Q: The target is UPF0235 protein DCMF_09315 from Peptococcaceae.

Target sequence: MIDLVDKGNRIAFKVKVQPRASKSEIAGIIGDAVKLRITSPPVDGAANEAVIRFFADLFRKPAKDIAIISGLLSRNKIVEISGLSLSEAKKAFQIE

Starting nanobody, numbered sequentially: EVQLVESGGGLVQAGGSLRLSCVASGISISHDTMAWYRQPPGNERDWVATIIDDVAFYADSVKGRFTVSRDNAKNTLYLQMNSLEPEDTATYYCWDYDYDIWGQGTLVTVSS

Structure prediction before any mutation:
């Protein structure tokens, strides 16, 4: 079961990252996390930049609105997005 | 002075349990995003768990075995560690994301 934490003007959630994929995409929900495939190499800095760019593009937000607040060196990351509504997040992740 | 002080570490046998505490002073942690990290000997600091309001998130390696909680009246963050494995051996650190401050760490050693 995925948890989306709504702090009013910010949404936080867990992401499980799979690097070196053929394309960047949300690959559904796995357990408590959004599974995210990214094309970058598995180097932690490159992976973090790719995660931020992916969500910035997905939600049409500047990169500064996307933060990785936990798990910077981990495949399991907590991502926080400013200015995102709960309904927008649920729609993007195909959660009803 | 603002500080986080971890305690509760020690030597425990595999399969055992330990409860870590992180007592905050000089700030209130009741509304803060707080986390536990660990640094195994000779390795980089790894994320363990994060609590945002009342919702806890865990690294896959500890999910189901570890529980983070906080007691706002005591201004304290806890990490309950069950079914400990030798791979859990590390110095455990408390972190307040909102103030970007770390504790000094408490050593947990899990013997086989």
């Amino acid at each position: 079961m995925i948890d989306l934490v709504d702090k009013g003007n910010r949404i936080a959630f867990k992401v499980k990252v799979q690097p070196r994929a053929s394309k960047s995409e949300i690959a559904g929900i796995i357990g408590d996390a959004v599974k995210l495939r990214i094309t970058s190499p598995p180097v932690d800095g490159a992976a973090n930049e790719a995660v931020i760019r992916f969500f910035a593009d997905l939600f049409r937000k500047p990169a500064k609105d996307i933060a990785i607040i936990s798990g910077l060196l981990s495949r399991n990351k907590i991502v926080e997005i400013s200015g995102l509504s709960l309904s927008e997040a649920k729609k993007a992740f195909q959660i009803e | 002075e603002v500080q986080l002080v971890e305690s509760g570490g020690g030597l425990v046998q595999a399969g055992g349990s330990l409860r870590l505490s992180c007592v905050a002073s000089g700030i209130s942690i009741s509304h803060d995003t707080m986390a536990w990290y660990r640094q195994p000997p000779g390795n980089e600091r790894d994320w363990v768990a994060t609590i945002i309001d009342d919702v806890a998130f865990y690294a896959d390696s500890v999910k189901g075995r570890f529980t983070v909680s906080r007691d706002n009246a005591k201004n304290t963050l806890y990490l309950q560690m069950n079914s400990l494995e030798p791979e859990d051996t590390a110095t455990y650190y408390c972190w307040d994301y909102d103030y970007d401050i770390w504790g000094q760490g408490t050593l947990v050693t899990v013997s086989s």

A: All structures and binding outcomes here are predicted from modeled complexes, not measured.

Q: The first step is T50V+D53T, in the binder's CDR2. Thr50 packs against and hydrogen-bonds to target Ser70, while Asp53 grazes target Lys7. What happens?

A: The variant is inferior by the score and has no reliable pose. Valine keeps threonine's shape but lacks its hydroxyl, so losing the Ser70 bond may contribute.

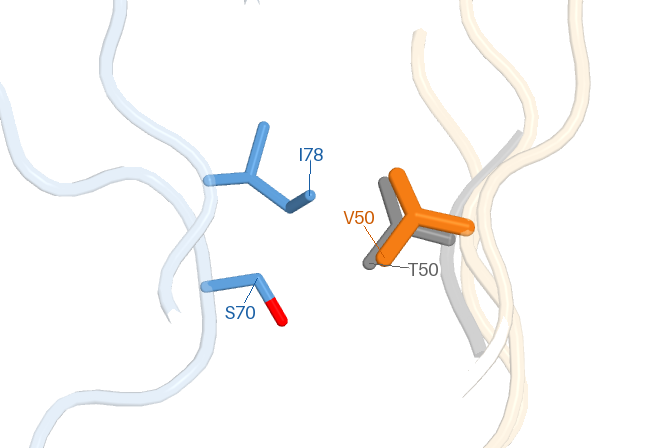
T50V beside target Ser70 and Ile78, with the old side chain gray, the new one orange and target residues blue. Each close-up shows one of several predicted models, with close polar atoms joined by dashes; the text follows the consensus of the predictions, so the two can differ.

Q: What about T33I+I52Y? Thr33 in CDR1 brushes target Lys7 and Ile69, and Ile52 in CDR2 packs against both.

A: The predicted effect is neutral, so the starting design stays. Ile33 rests on Ile69, while Tyr52 spans target Val5, Lys7, Ala12, Ile69 and Glu80, hydrogen-bonding to the last. Binder Phe57 loses target Asp3. The wider contact brings no net gain in this pairing.

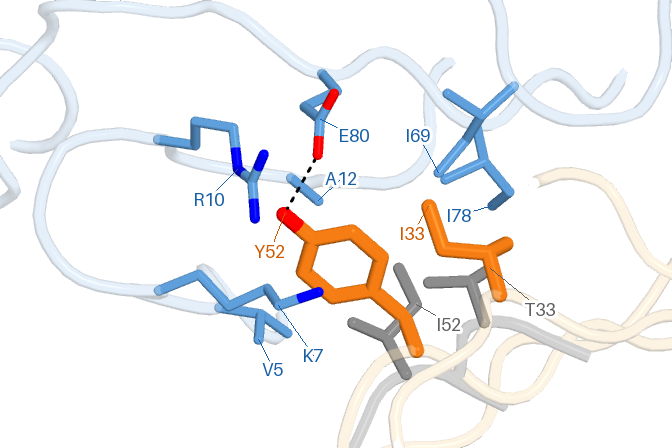
I52Y+T33I near target Val5, Lys7, Ala12, Ile69 and Glu80.

Q: And T33N+Y97F? Thr33 lightly touches target Lys7 and Ile69, and Tyr97 in CDR3 lies against Ile69.

A: This is predicted to diminish binding, and the pose is uncertain. Asparagine may suit the nonpolar Ile69 poorly, or the tyrosine hydroxyl may matter.

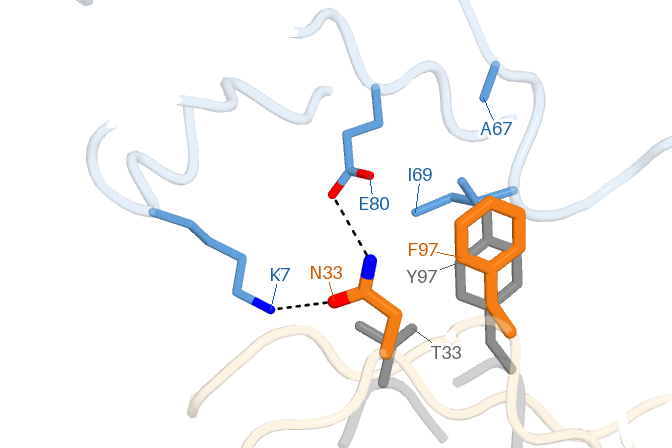
Y97F+T33N near target Lys7, Ile69 and Glu80.

Q: T50L+I52E replaces the threonine bonded to target Ser70 and the isoleucine against target Lys7 and Ile69. How does it fare?

A: The predicted effect is negative, with no dependable pose. Leucine cannot keep the side-chain hydrogen bond, and glutamate may bring an unwelcome charge near target Ile69 and Glu80.

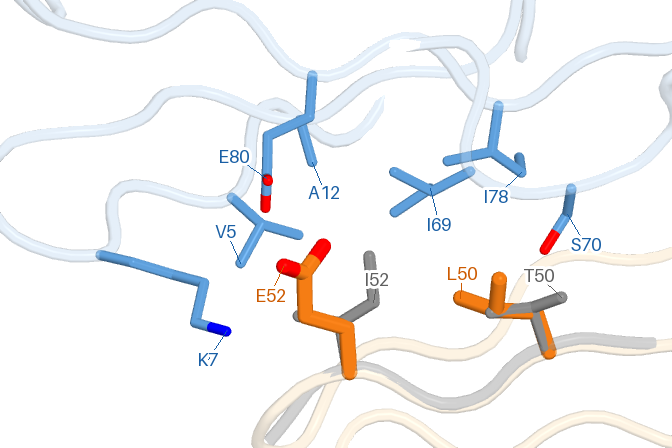
I52E+T50L, overlaid on the earlier pose, near target Ile69, Ser70 and Glu80.

Q: Next is F57M+Y97L. Phe57 in CDR2 covers target Asp3, Val5, Phe13, Lys14 and Ile78, and Tyr97 meets target Ile69.

A: By the score it is inferior, and its placement is unresolved. Both replacements are hydrophobic, so flat aromatic shape may matter at one or both sites.

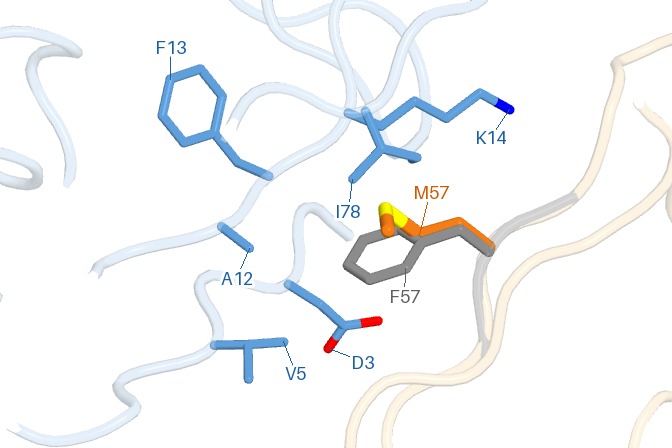
F57M, overlaid on the earlier pose, near target Val5, Phe13, Lys14 and Ile78.

Q: What does T33I+F57A do, changing the light contact with target Ile69 and the ring over target Val5, Phe13 and Ile78?

A: It is predicted to diminish binding, and no clear pose emerges. Ile33 is tolerated alongside Tyr52, so suspicion falls on alanine, which is too small to cover the ring's patch.

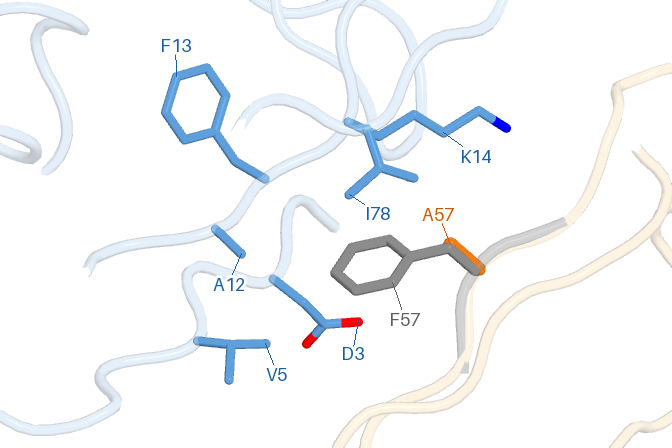
F57A, overlaid on the earlier pose, near target Val5, Phe13, Lys14 and Ile78.

Q: Consider S28D+I52Y. Ser28 in CDR1 has no lasting target contact, and Ile52 sits against target Lys7 and Ile69.

A: This pair is superior by the score and becomes the running best. Tyr52 again reaches target Val5, Lys7, Ala12, Ile69 and Glu80, with the Glu80 hydrogen bond. Binder Asp53 settles against Lys7, Phe57 loses target Asp3, and Asp28 makes no steady contact. A broad ring with a polar tip plausibly suits this mixed surface, but I52Y with T33I is neutral, so tyrosine cannot take sole credit.

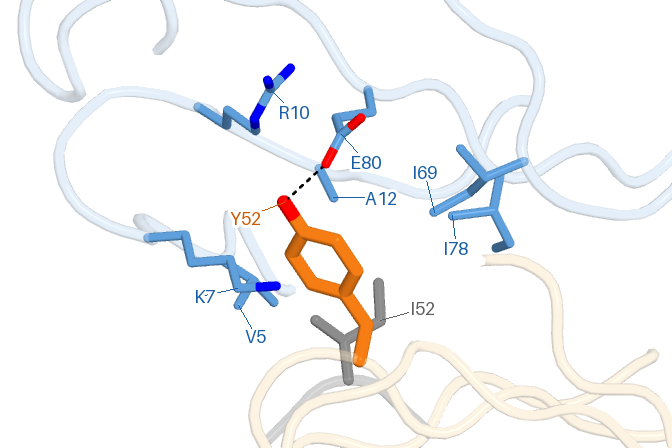
I52Y among target Val5, Lys7, Ala12, Ile69 and Glu80.

Q: On that design, Y52T+Y97S replaces the ring bonded to target Glu80 and the ring against target Ile69. What follows?

A: The predicted effect is strongly negative, without a trustworthy pose. Two small polar residues probably leave the surface around Ile69 poorly covered.

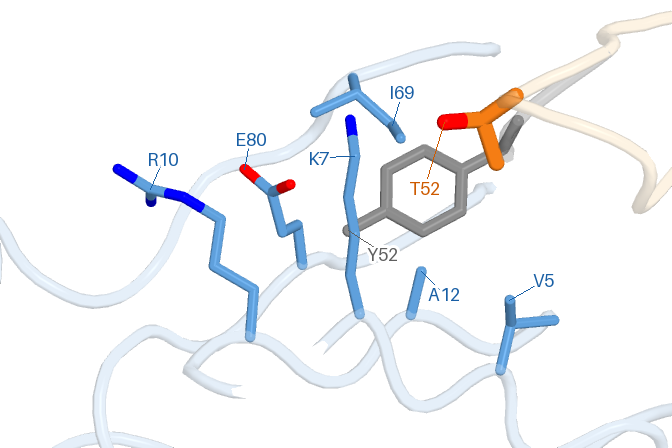
Y52T, overlaid on the earlier pose, near target Val5, Lys7, Ile69 and Glu80.

Q: How about D53E+Y97R, where Asp53 packs against target Lys7 and Tyr97 against target Ile69?

A: It is inferior to the running best by the score. Glu53 keeps Lys7 and forms a salt bridge with target Arg10, while Arg97 packs against Ile69 and hydrogen-bonds to its backbone. Binder Asp54 pairs with Lys7. Tyr52 gains a bond to Arg10 but loses Lys7, and Phe57 trades target Lys14 for Ala12. The new polar links may not repay the cost of shedding water and shifting the rings.

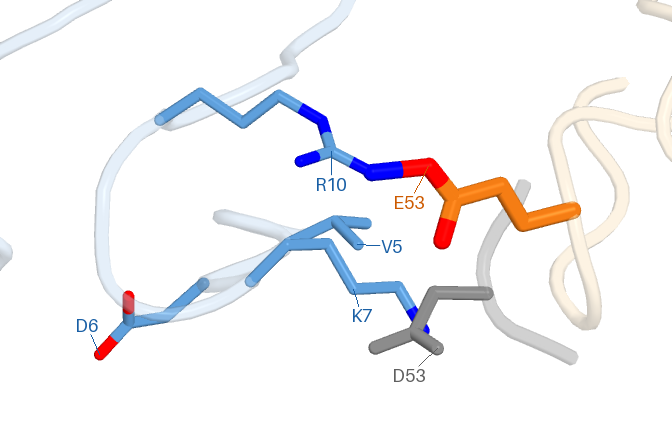
D53E near target Lys7 and Arg10.

Q: Then Y52I+Y97K? Tyr52 stretches from target Val5 to Glu80, and Tyr97 rests on target Ile69.

A: The pair is predicted to diminish binding. Ile52 touches only Val5 and Lys7, while Lys97 keeps Ile69 and makes a salt bridge with Glu80. Binder Phe57 regains target Asp3, but Asp53 loses Lys7 and framework Tyr37 loses its bond to the backbone of target Gly71. The salt bridge apparently cannot offset these losses.

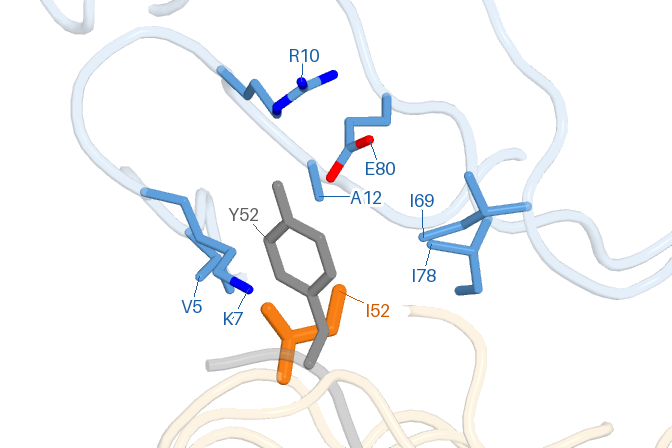
Y52I near target Val5, Lys7, Ile69 and Glu80.

Q: T33I+F57E alters the threonine skimming target Ile69 and the ring on target Val5, Phe13, Lys14 and Ile78. What is the result?

A: By the score it is far inferior, and the pose is undetermined. Despite Lys14 nearby, this largely nonpolar patch is probably a poor home for a carboxylate.

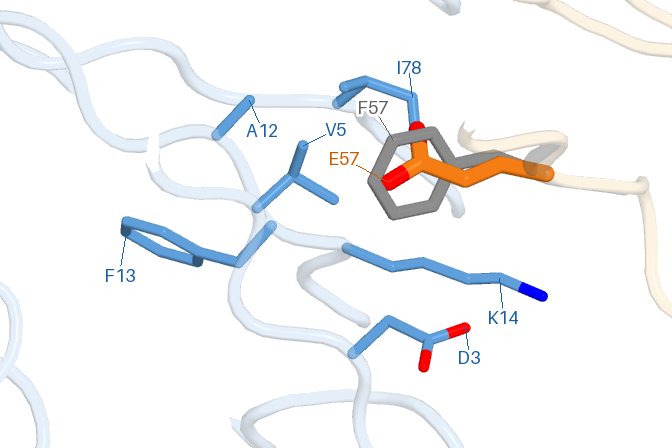
F57E, overlaid on the earlier pose, near target Val5, Phe13, Lys14 and Ile78.

Q: And T33I+Y52L, given that Thr33 grazes target Ile69 and Tyr52 both packs there and bonds to target Glu80?

A: Predicted binding diminishes sharply, with no convincing pose. Leucine lacks tyrosine's reach and hydroxyl, a likely cost, although Ile33 may contribute.

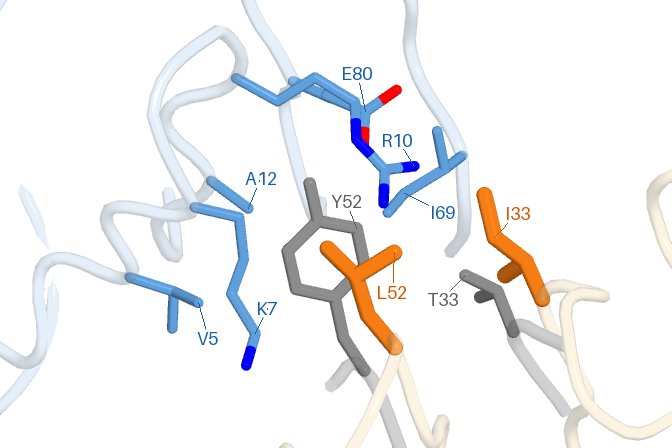
Y52L+T33I near target Val5, Lys7, Ile69 and Glu80.

Q: D53L+D54T changes two CDR2 aspartates. Asp53 lies against target Lys7, and Asp54 has no stable contact. How does it compare?

A: It is predicted to boost binding greatly, and both mutations join the running best. Leu53 packs against Lys7, Thr54 has no steady partner, and binder Asp60 gains a backbone hydrogen bond with target Asn76. Leucine may suit the lysine's hydrocarbon stem, and removing two negative charges may ease repulsion from the target's nearby acidic residues. Neither mutation is tested alone.

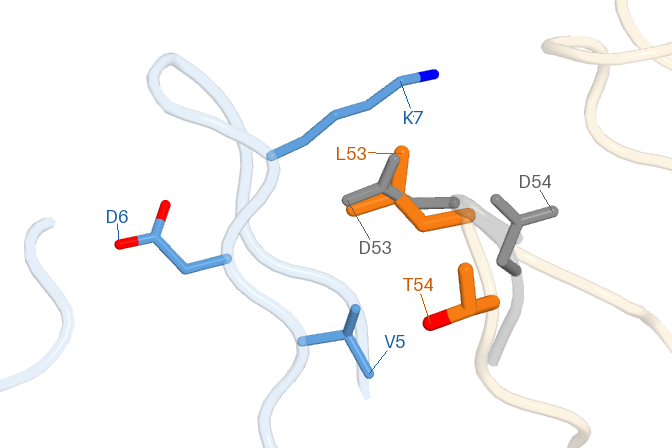
D53L+D54T near target Val5, Asp6 and Lys7.

Q: From there, what of Y52L+V55S? Tyr52 covers target Val5 and Ile69 and bonds to Glu80, while Val55 in CDR2 contacts target Asp3 and Val5.

A: A strongly negative effect is predicted, and the binder cannot be placed reliably. Both mutations probably reduce nonpolar cover over Val5, and leucine cannot bond to Glu80.

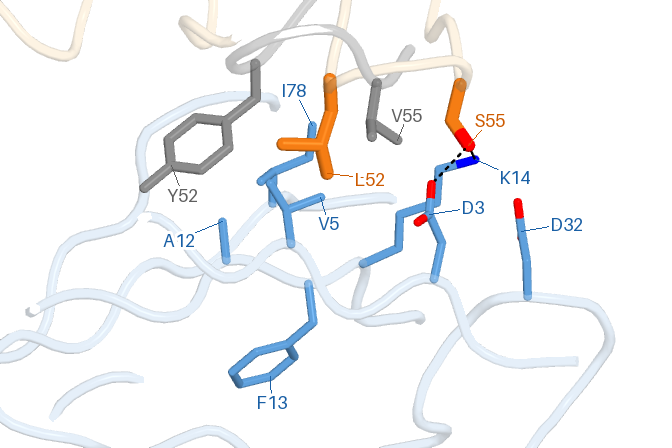
Y52L+V55S near target Asp3, Val5, Ala12 and Phe13.

Q: In CDR3, W95Q+Y99H replaces a tryptophan just brushing target Ile69 and a tyrosine with no persistent contact. What happens?

A: The variant is superior by the score and becomes the running best. Neither Gln95 nor His99 touches the target steadily, so the contacts do not explain the gain.

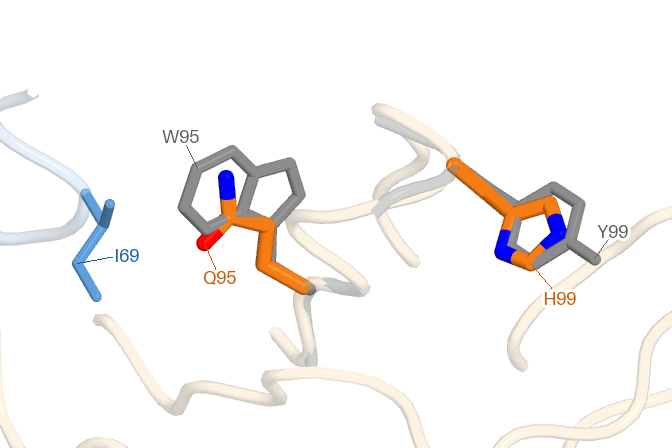
W95Q+Y99H with target Ile69.

Q: What about Y52A+Y58F? Tyr52 spans target Val5 to Glu80, and Tyr58 in CDR2 hydrogen-bonds through its backbone to target Lys14.

A: It is predicted to diminish binding greatly, leaving the pose in doubt. Phenylalanine can still make a backbone bond, so losing the ring at 52 is the likelier cause.

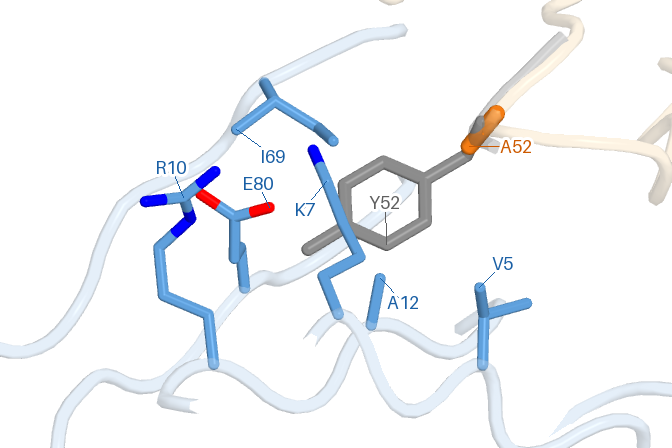
Y52A near target Val5, Lys7, Ala12, Ile69 and Glu80.

Q: And Y52V+F57P, replacing the ring bonded to target Glu80 and the ring over target Val5, Phe13 and Ile78?

A: That is far inferior by the score, with no settled pose. Both replacements cover less surface, and proline may also distort the backbone beside binder Tyr58.

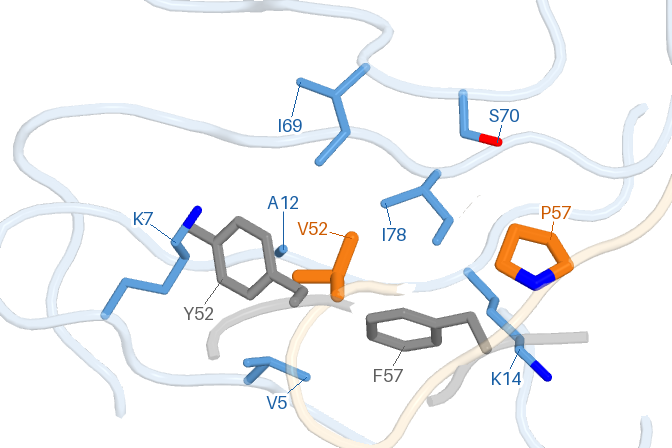
Y52V+F57P near target Val5, Lys14, Ile69 and Ile78.

Q: Which design is best overall?

A: The one carrying S28D+I52Y+D53L+D54T+W95Q+Y99H. It is far superior to the start by the score, and its interface is predicted with confidence.

Final sequence: EVQLVESGGGLVQAGGSLRLSCVASGIDISHDTMAWYRQPPGNERDWVATIYLTVAFYADSVKGRFTVSRDNAKNTLYLQMNSLEPEDTATYYCQDYDHDIWGQGTLVTVSS

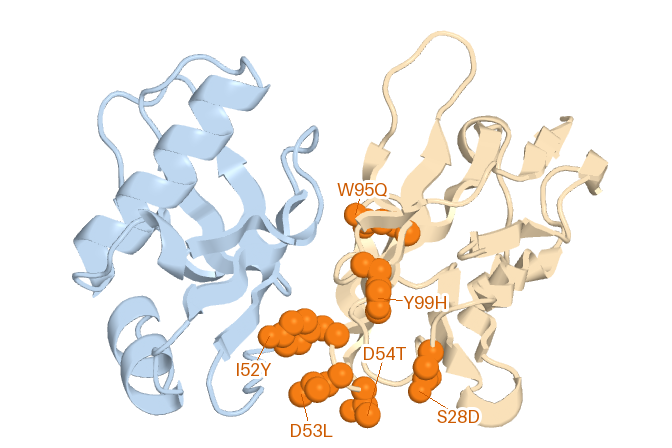
The final complex, with the target pale blue, the binder pale orange and side chains that differ from the start as orange spheres.

Q: What does this target want from a binder?

A: The predictions favor aromatic rings over its exposed strands: binder Tyr52 across target Val5, Lys7, Ala12 and Ile69 with a hydrogen bond to Glu80, Phe57 over target Val5, Phe13, Lys14 and Ile78, and Tyr97 on target Ile69. They also favor keeping the hydroxyl of Thr50 at target Ser70 and nonpolar Val55 at target Val5, with uncharged Leu53 and Thr54 in the loop by target Lys7.

The binder's framework contributes too, although no step varies these residues. Trp47 packs against target Ser70, Gly71, Asn76 and Ile78, and Tyr37 bonds to the Gly71 backbone. Asp60 forms salt bridges with target Lys14 and Lys16, as Lys63 does with target Asp32.

The predictions disfavor small, aliphatic or charged replacements for the three rings, even when new salt bridges appear. Because every step pairs two mutations, these preferences for individual positions remain inferences.